Designing a minibinder for proteic killer suppression protein

This site on proteic killer suppression protein poses a mixed chemical problem. Lysines and arginines lie among hydrophobic side chains, so a binder must accommodate positive charge while covering greasy surface.

Target sequence: MEIHFRDEYLEELAENKKFTGKPKFPEEVVIAYKKRIFQVKGAKGTQDLRQIKSLHFEKLKEKKFKDKYSIRLNKAYRLIFEIGKDDRLEIMIIEEINNHYA

The starting binder, 87 residues and mostly helical: DELRRRYGLSPEILERLERLRRYLRERGIRVSLDRERRKRRRVGSEEDFLEAFEAFLRSGKYSGNPEFLVEDFKDYLVDELGIDVYQ

Folding the sequences together gives this model.
């Protein structure tokens, strides 16, 4: 799948750049995020992602997340995104990493 | 230590694996290839954890990127063994 980013910090993390500023997330969350980006890039579409139990691909129910989805990074953190289409191809639009317990 | 010698794992990766093992133990999540042992929800042995990790390495589910080794293992536990490590 093609990936677009709405957050510059998350784009820099995904491109495997060494972040030299103050970290926003624990190291294990950053590693999980990078792996999820790797998995999404290799997927043909959201149907592939829905079949993977560990991703916990789900549509968010909260009103502030209308038309948004999540996949799990660890017990506390989720990756929040939208799904767009360009012609016949699905595009993941990365929104934020959200701390479910914070 | 056996994982370091057998598989050349860095100290950093070994520490992440130990944190995962400790986390699962604290949550009462038994990691075992034996489905019946998992159902008992007793404290899992280090031996059971190592057997699951070695099964993961033999499974072909490791991406080959050392940075993702522990995350690949966690996903293997969920996807292939049905052990919910994210609860």
């Amino acid at each position: 799948m093609e990936i677009h980013f709405r957050d510059e910090y998350l784009e820099e993390l995904a491109e495997n750049k060494k972040f030299t500023g103050k970290p926003k997330f624990p190291e294990e969350v950053v590693i999980a995020y990078k792996k999820r980006i790797f998995q999404v890039k290799g997927a043909k579409g959201t149907q592939d992602l829905r079949q993977i139990k560990s991703l916990h691909f789900e549509k968010l129910k909260e009103k502030k997340f209308k038309d948004k989805y999540s996949i799990r990074l660890n017990k506390a953190y989720r990756l929040i995104f939208e799904i767009g289409k360009d012609d016949r191809l699905e595009i993941m639009i990365i929104e934020e990493i959200n701390n479910h317990y914070a | 230590d056996e994982l370091r010698r057998r598989y050349g794992l860095s100290p950093e990766i070994l520490e992440r694996l130990e944190r995962l093992r400790r986390y699962l133990r604290e949550r009462g999540i038994r990691v075992s290839l034996d489905r019946e042992r998992r159902k008992r929800r007793r404290v899992g042995s280090e031996e059971d954890f190592l057997e699951a990790f070695e099964a993961f390495l033999r499974s072909g589910k490791y991406s080959g990127n050392p940075e993702f080794l522990v995350e690949d293992f966690k996903d293997y536990l969920v996807d292939e063994l049905g052990i919910d490590v994210y609860q």

All structures and binding effects here come from scoring computer-built models of the complex, not from measurement. Every change is to the binder, and each variant is built on and compared with the best design so far.

1. Problem: What does E46→K do, given that E46 in helix 4 has no steady target contact? Solution: Predicted affinity rises, and the change is kept. K46 makes no lasting contact either, though binder Y86 gains a hydrogen bond to target R36. The benefit is probably indirect.

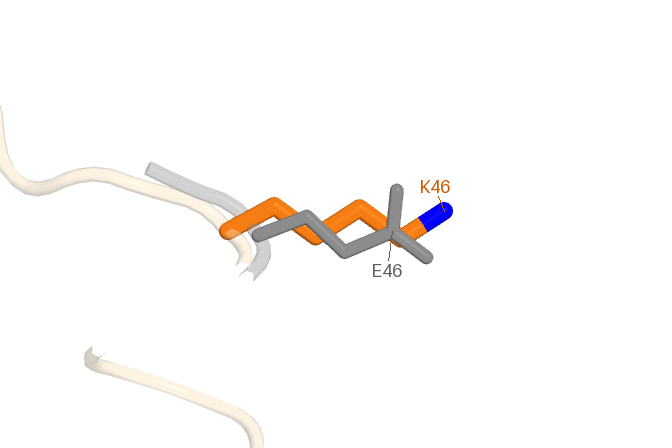
E46→K, with no target residue near enough to draw; close-ups show old side chains in gray, new ones in orange and target residues in blue. Here and below, any dashes link polar atoms that lie close in one sampled model; some don't hold up in repeat predictions, and the text doesn't count them.

2. Problem: In helix 2, E12 sits near the like-charged target E27, and Y23 grazes target K75. How does E12→A + Y23→E fare? Solution: It is superior by the score and carries forward. Neither new residue holds a contact, while binder Y86 shifts its packing from target R72 to S54. Relief of charge repulsion may help, but neither change is tested alone.

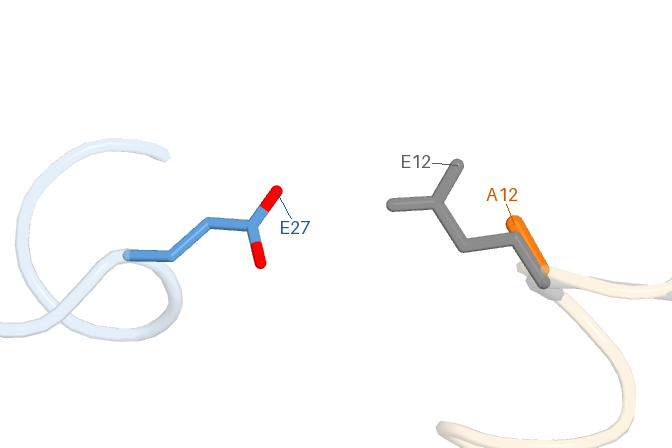
E12→A beside target E27.

3. Problem: F68 in helix 5 lies against target K34, K35 and F38. What follows from F68→A? Solution: Predicted affinity falls sharply. A68 only brushes target I31, and binder S63 and E67 lose their contacts too. The ring likely anchors this region by covering target F38 and the lysines' hydrocarbon stems.

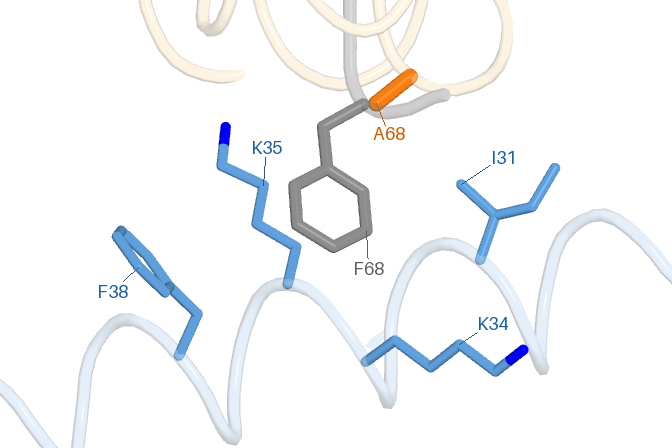
F68→A with target I31, K34, K35 and F38.

4. Problem: In helix 5, E67 touches target I31 and pairs with K34, while D75 forms salt bridges with target K35 and R36 and meets S54. What about E67→L + D75→Y? Solution: The pair is expected to reduce affinity greatly. The binder cannot be placed reliably, so its new contacts are unknown. Losing the aspartate's salt bridges is one plausible cause.

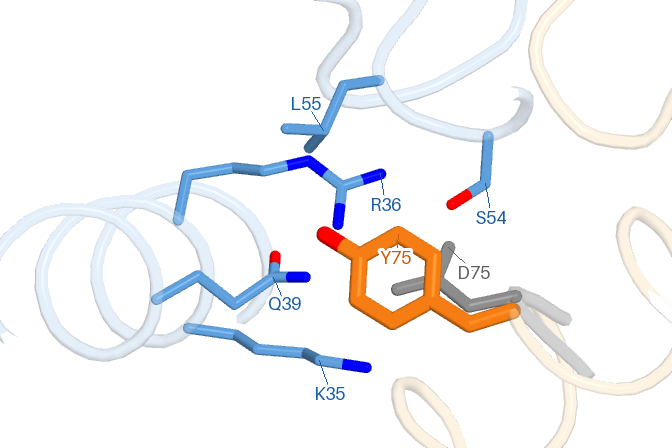
D75→Y laid onto the earlier design's pose, with target K35, R36, Q39, S54 and L55.

5. Problem: Neither L14 in helix 2 nor E80 in helix 5 steadily touches the target. Does L14→A + E80→N matter? Solution: Predicted affinity rises, and both changes stay. The new residues also sit outside the interface, and binder R27 stops packing against target K75. These contacts do not explain the gain.

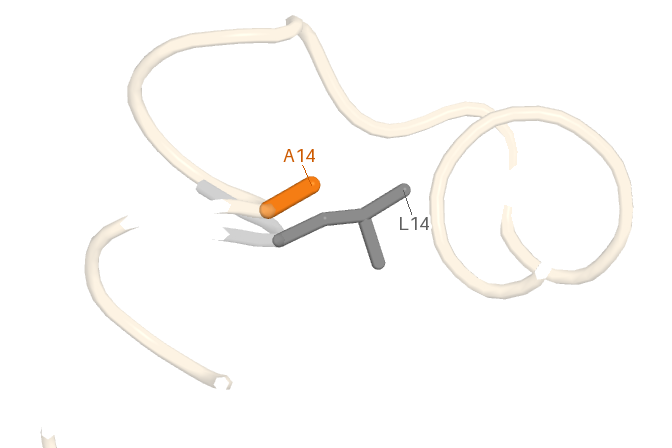
L14→A, with no target residue close enough to show.

6. Problem: L50 and L57 in helix 4 lack stable target contacts. What comes of L50→I + L57→K? Solution: The variant is inferior by the score. Neither replacement engages the target, but binder R16 and R19 pair with target E28, while packing against target I31 and F38 thins. Altered packing within the binder may shift how it sits.

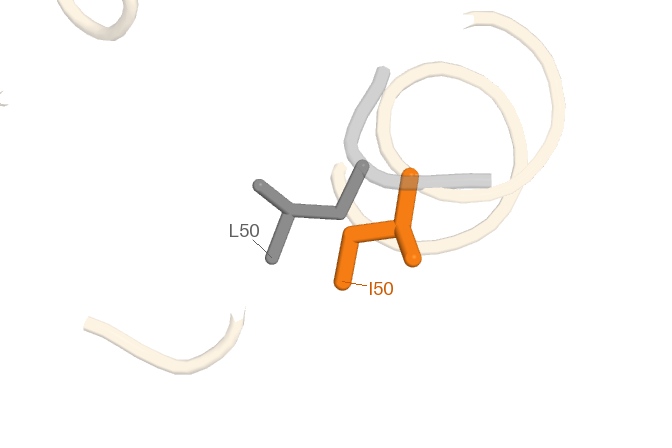
L50→I, with no target residue in drawing range.

7. Problem: R27 in helix 2 lies near the positive target K75, and D79 in helix 5 hydrogen-bonds to target S54 and the K53 and S54 backbone. What does R27→Y + D79→Q bring? Solution: Predicted affinity falls steeply, and no trustworthy binding arrangement emerges. Glutamine may be too long for those hydrogen bonds, though the tyrosine could also contribute.

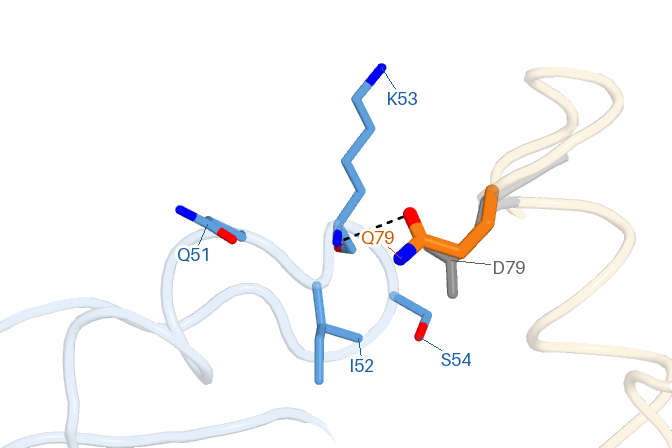
D79→Q with target Q51, I52, K53 and S54.

8. Problem: E67 meets target I31 and K34, while K74, also in helix 5, skims target L73 and N74. How does E67→H + K74→I compare? Solution: It is far inferior by the score. H67 only grazes target I31, binder R16 leaves that residue, and I74 has no steady partner. Poorer coverage of target I31 and K34 may be responsible, as may removing the binder's lysine.

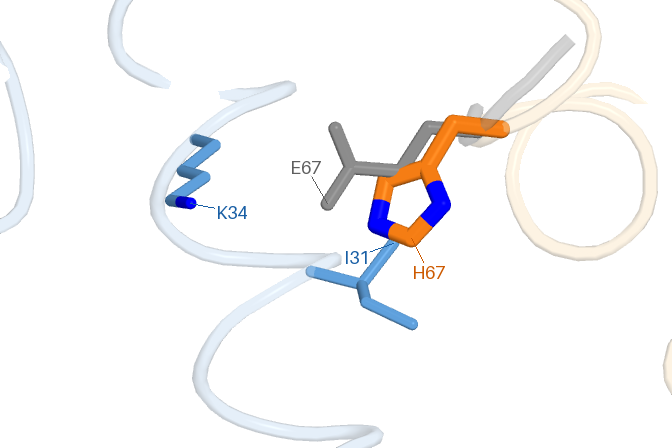
E67→H with target I31 and K34.

9. Problem: R40 in helix 3 has no regular target partner. What does the charge reversal R40→E do? Solution: Predicted affinity is about level, and the change is not adopted. E40 is equally uninvolved, although binder Y86 picks up target L73. Charge here seems to matter little.

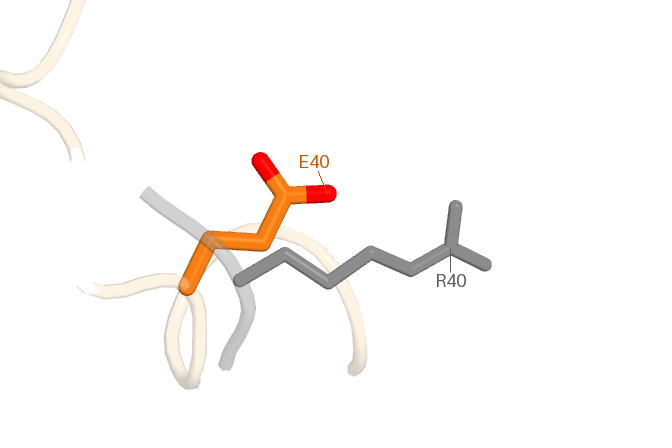
R40→E, with no target residue nearby to draw.

10. Problem: Loop residue L33 makes no persistent target contact. What is the effect of L33→V? Solution: The score hardly moves, so leucine stays. V33 finds no partner. Binder R27 and D84 gain contacts with target K75 and H56 respectively, while binder R16 loses target I31, shifts that may offset each other.

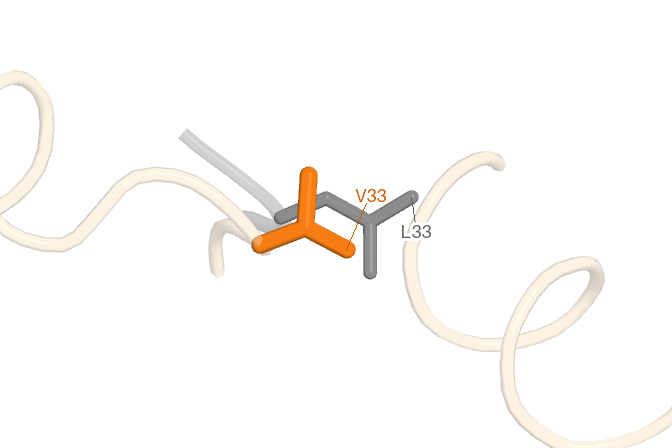
L33→V, with no target residue close enough to appear.

11. Problem: K74 lightly touches target L73 and N74, and D79 hydrogen-bonds to target K53 and S54. Where does K74→T + D79→N lead? Solution: The changes are expected to reduce affinity by a wide margin. N79 keeps the hydrogen bonds, T74 has no steady contact, and binder R16 and S63 lose their packing. The aspartate's charge may matter on this positive surface, but this is also another costly variant lacking K74.

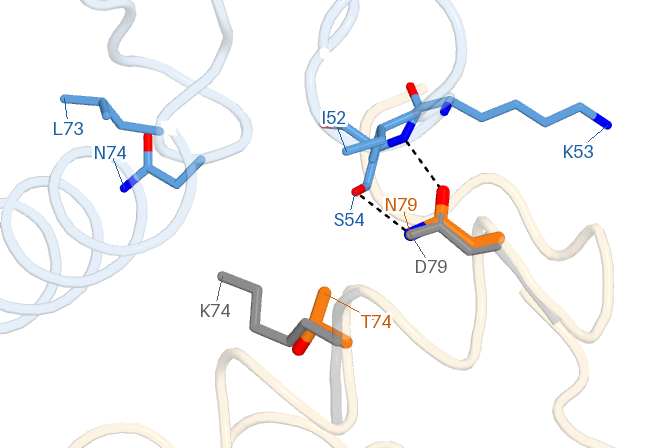
K74→T + D79→N with target I52, K53, S54, L73 and N74.

12. Problem: Loop residue S63 rests on target F38, and E67 meets target I31 and K34. What happens with S63→V + E67→Y? Solution: Predicted affinity is essentially unchanged, and the pair is set aside. V63 loses its contact, while Y67 lies against both target I31 and K34. Packing may stand in for the salt bridge, unless the two changes simply cancel.

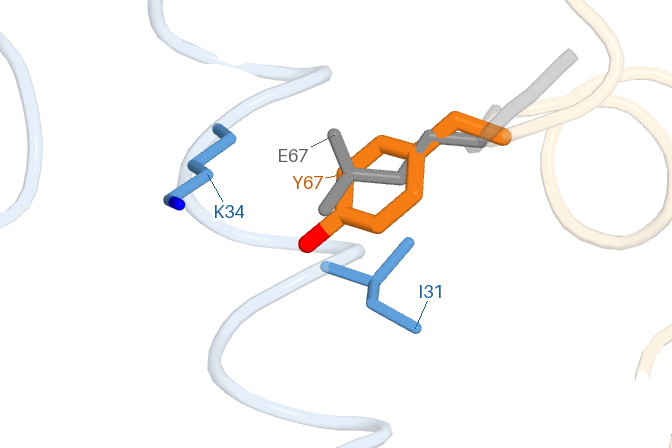
E67→Y with target I31 and K34.

13. Problem: In helix 2, R16 leans on target I31, and R27 is near target K75. How does R16→S + R27→D do? Solution: Predicted affinity falls a long way. S16 loses contact, although D27 forms a salt bridge with target K75 and binder R19 forms one with target E28. Losing either arginine may cost more than these ion pairs return.

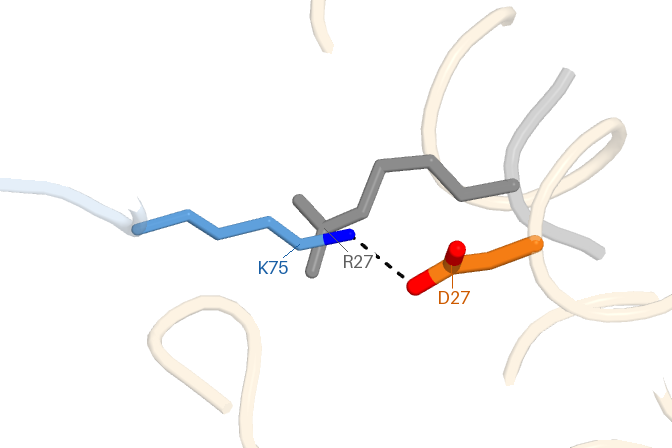
R27→D beside target K75.

14. Problem: In the binder's tail, Y86 hydrogen-bonds to target R36 and contacts S54 and N74, while Q87 brushes target R72 and K75. What does Y86→T + Q87→Y yield? Solution: The result is inferior by the score. T86 hydrogen-bonds to target H56 instead, and Y87 only skims target K75. Threonine probably cannot span the surface that tyrosine covers.

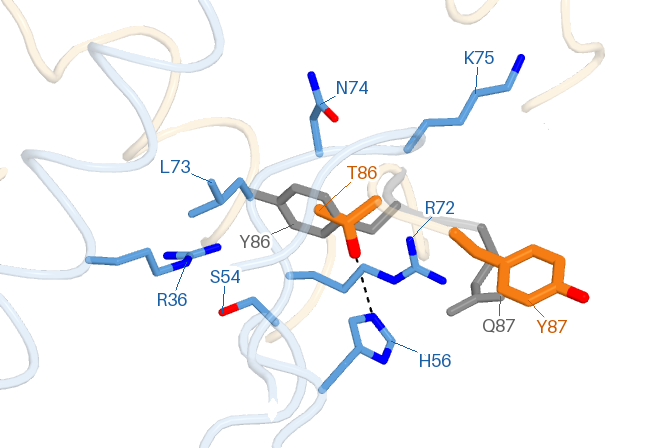
Y86→T + Q87→Y with target R36, S54, H56, R72, N74 and K75.

15. Problem: R16 touches target I31, and V78 in helix 5 sits against target K53 and S54. What results from R16→M + V78→N? Solution: This variant is expected to reduce affinity markedly. M16 still reaches target I31, but N78 retains only target S54. A polar amide may suit this spot less than valine does, though the lost arginine could matter too.

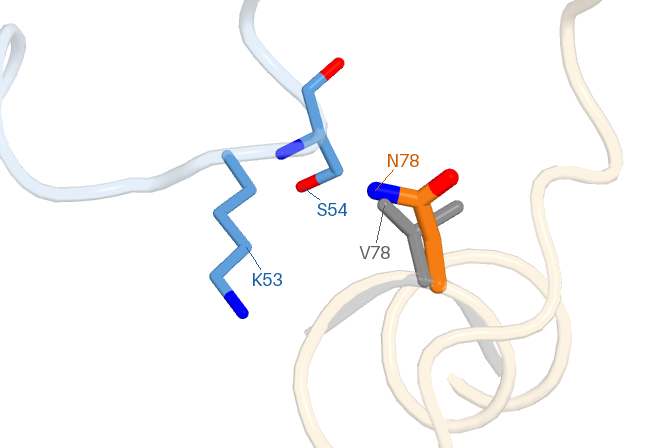
V78→N with target K53 and S54.

16. Problem: R27 neighbors target K75, and E71 in helix 5 rests on target A32. How does R27→T + E71→M turn out? Solution: Predicted affinity falls. T27 has no steady contact, while M71 spreads across target A32, K35, R36 and L73. Binder Y86 loses its hydrogen bond to target R36, and binder R16 leaves target I31, so the wider packing may displace more useful interactions.

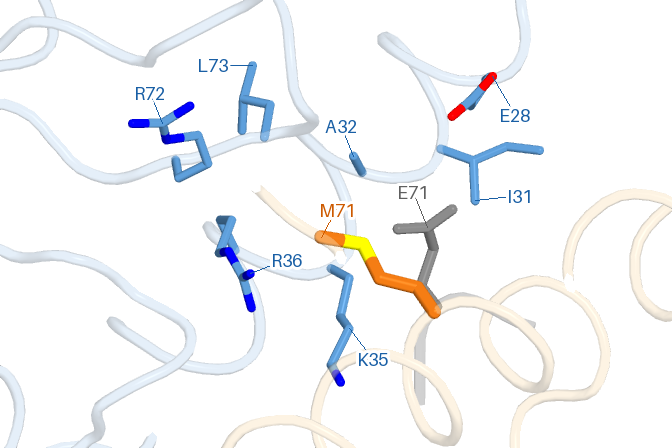
E71→M with target E28, I31, A32, K35, R36, R72 and L73.

The best design overall is variant 5, carrying E12→A + L14→A + Y23→E + E46→K + E80→N. Its predicted affinity is far above that of the start, and its interface is modelled with confidence.

Final sequence: DELRRRYGLSPAIAERLERLRRELRERGIRVSLDRERRKRRRVGSKEDFLEAFEAFLRSGKYSGNPEFLVEDFKDYLVDNLGIDVYQ

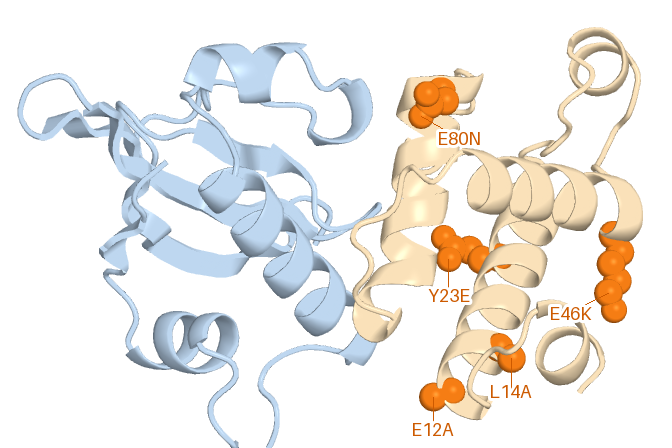
The final complex, with the target in pale blue, the binder in pale orange and the changed side chains as orange spheres.

The predictions favor an interface carried by binder helix 5. It offers an aromatic ring at 68 for target K34, K35 and F38, acids at 72 and 75 for target K35 and R36, and a compact hydrophobe at 78 with aspartate at 79 for target K53 and S54. Position 67 appears to need a side chain reaching both target I31 and K34, and the tail's Y86 links target R36, S54 and N74. Of these binder positions, only 68 is tested alone.

The predictions argue against shrinking binder F68 or replacing D75, V78, D79 or Y86. Every variant lacking binder R16, R27 or K74 also loses ground, always alongside another change, and added salt bridges or packing are no guarantee of improvement. The predicted gains all come from changes outside the central contacts, one of which removes an acid near target E27.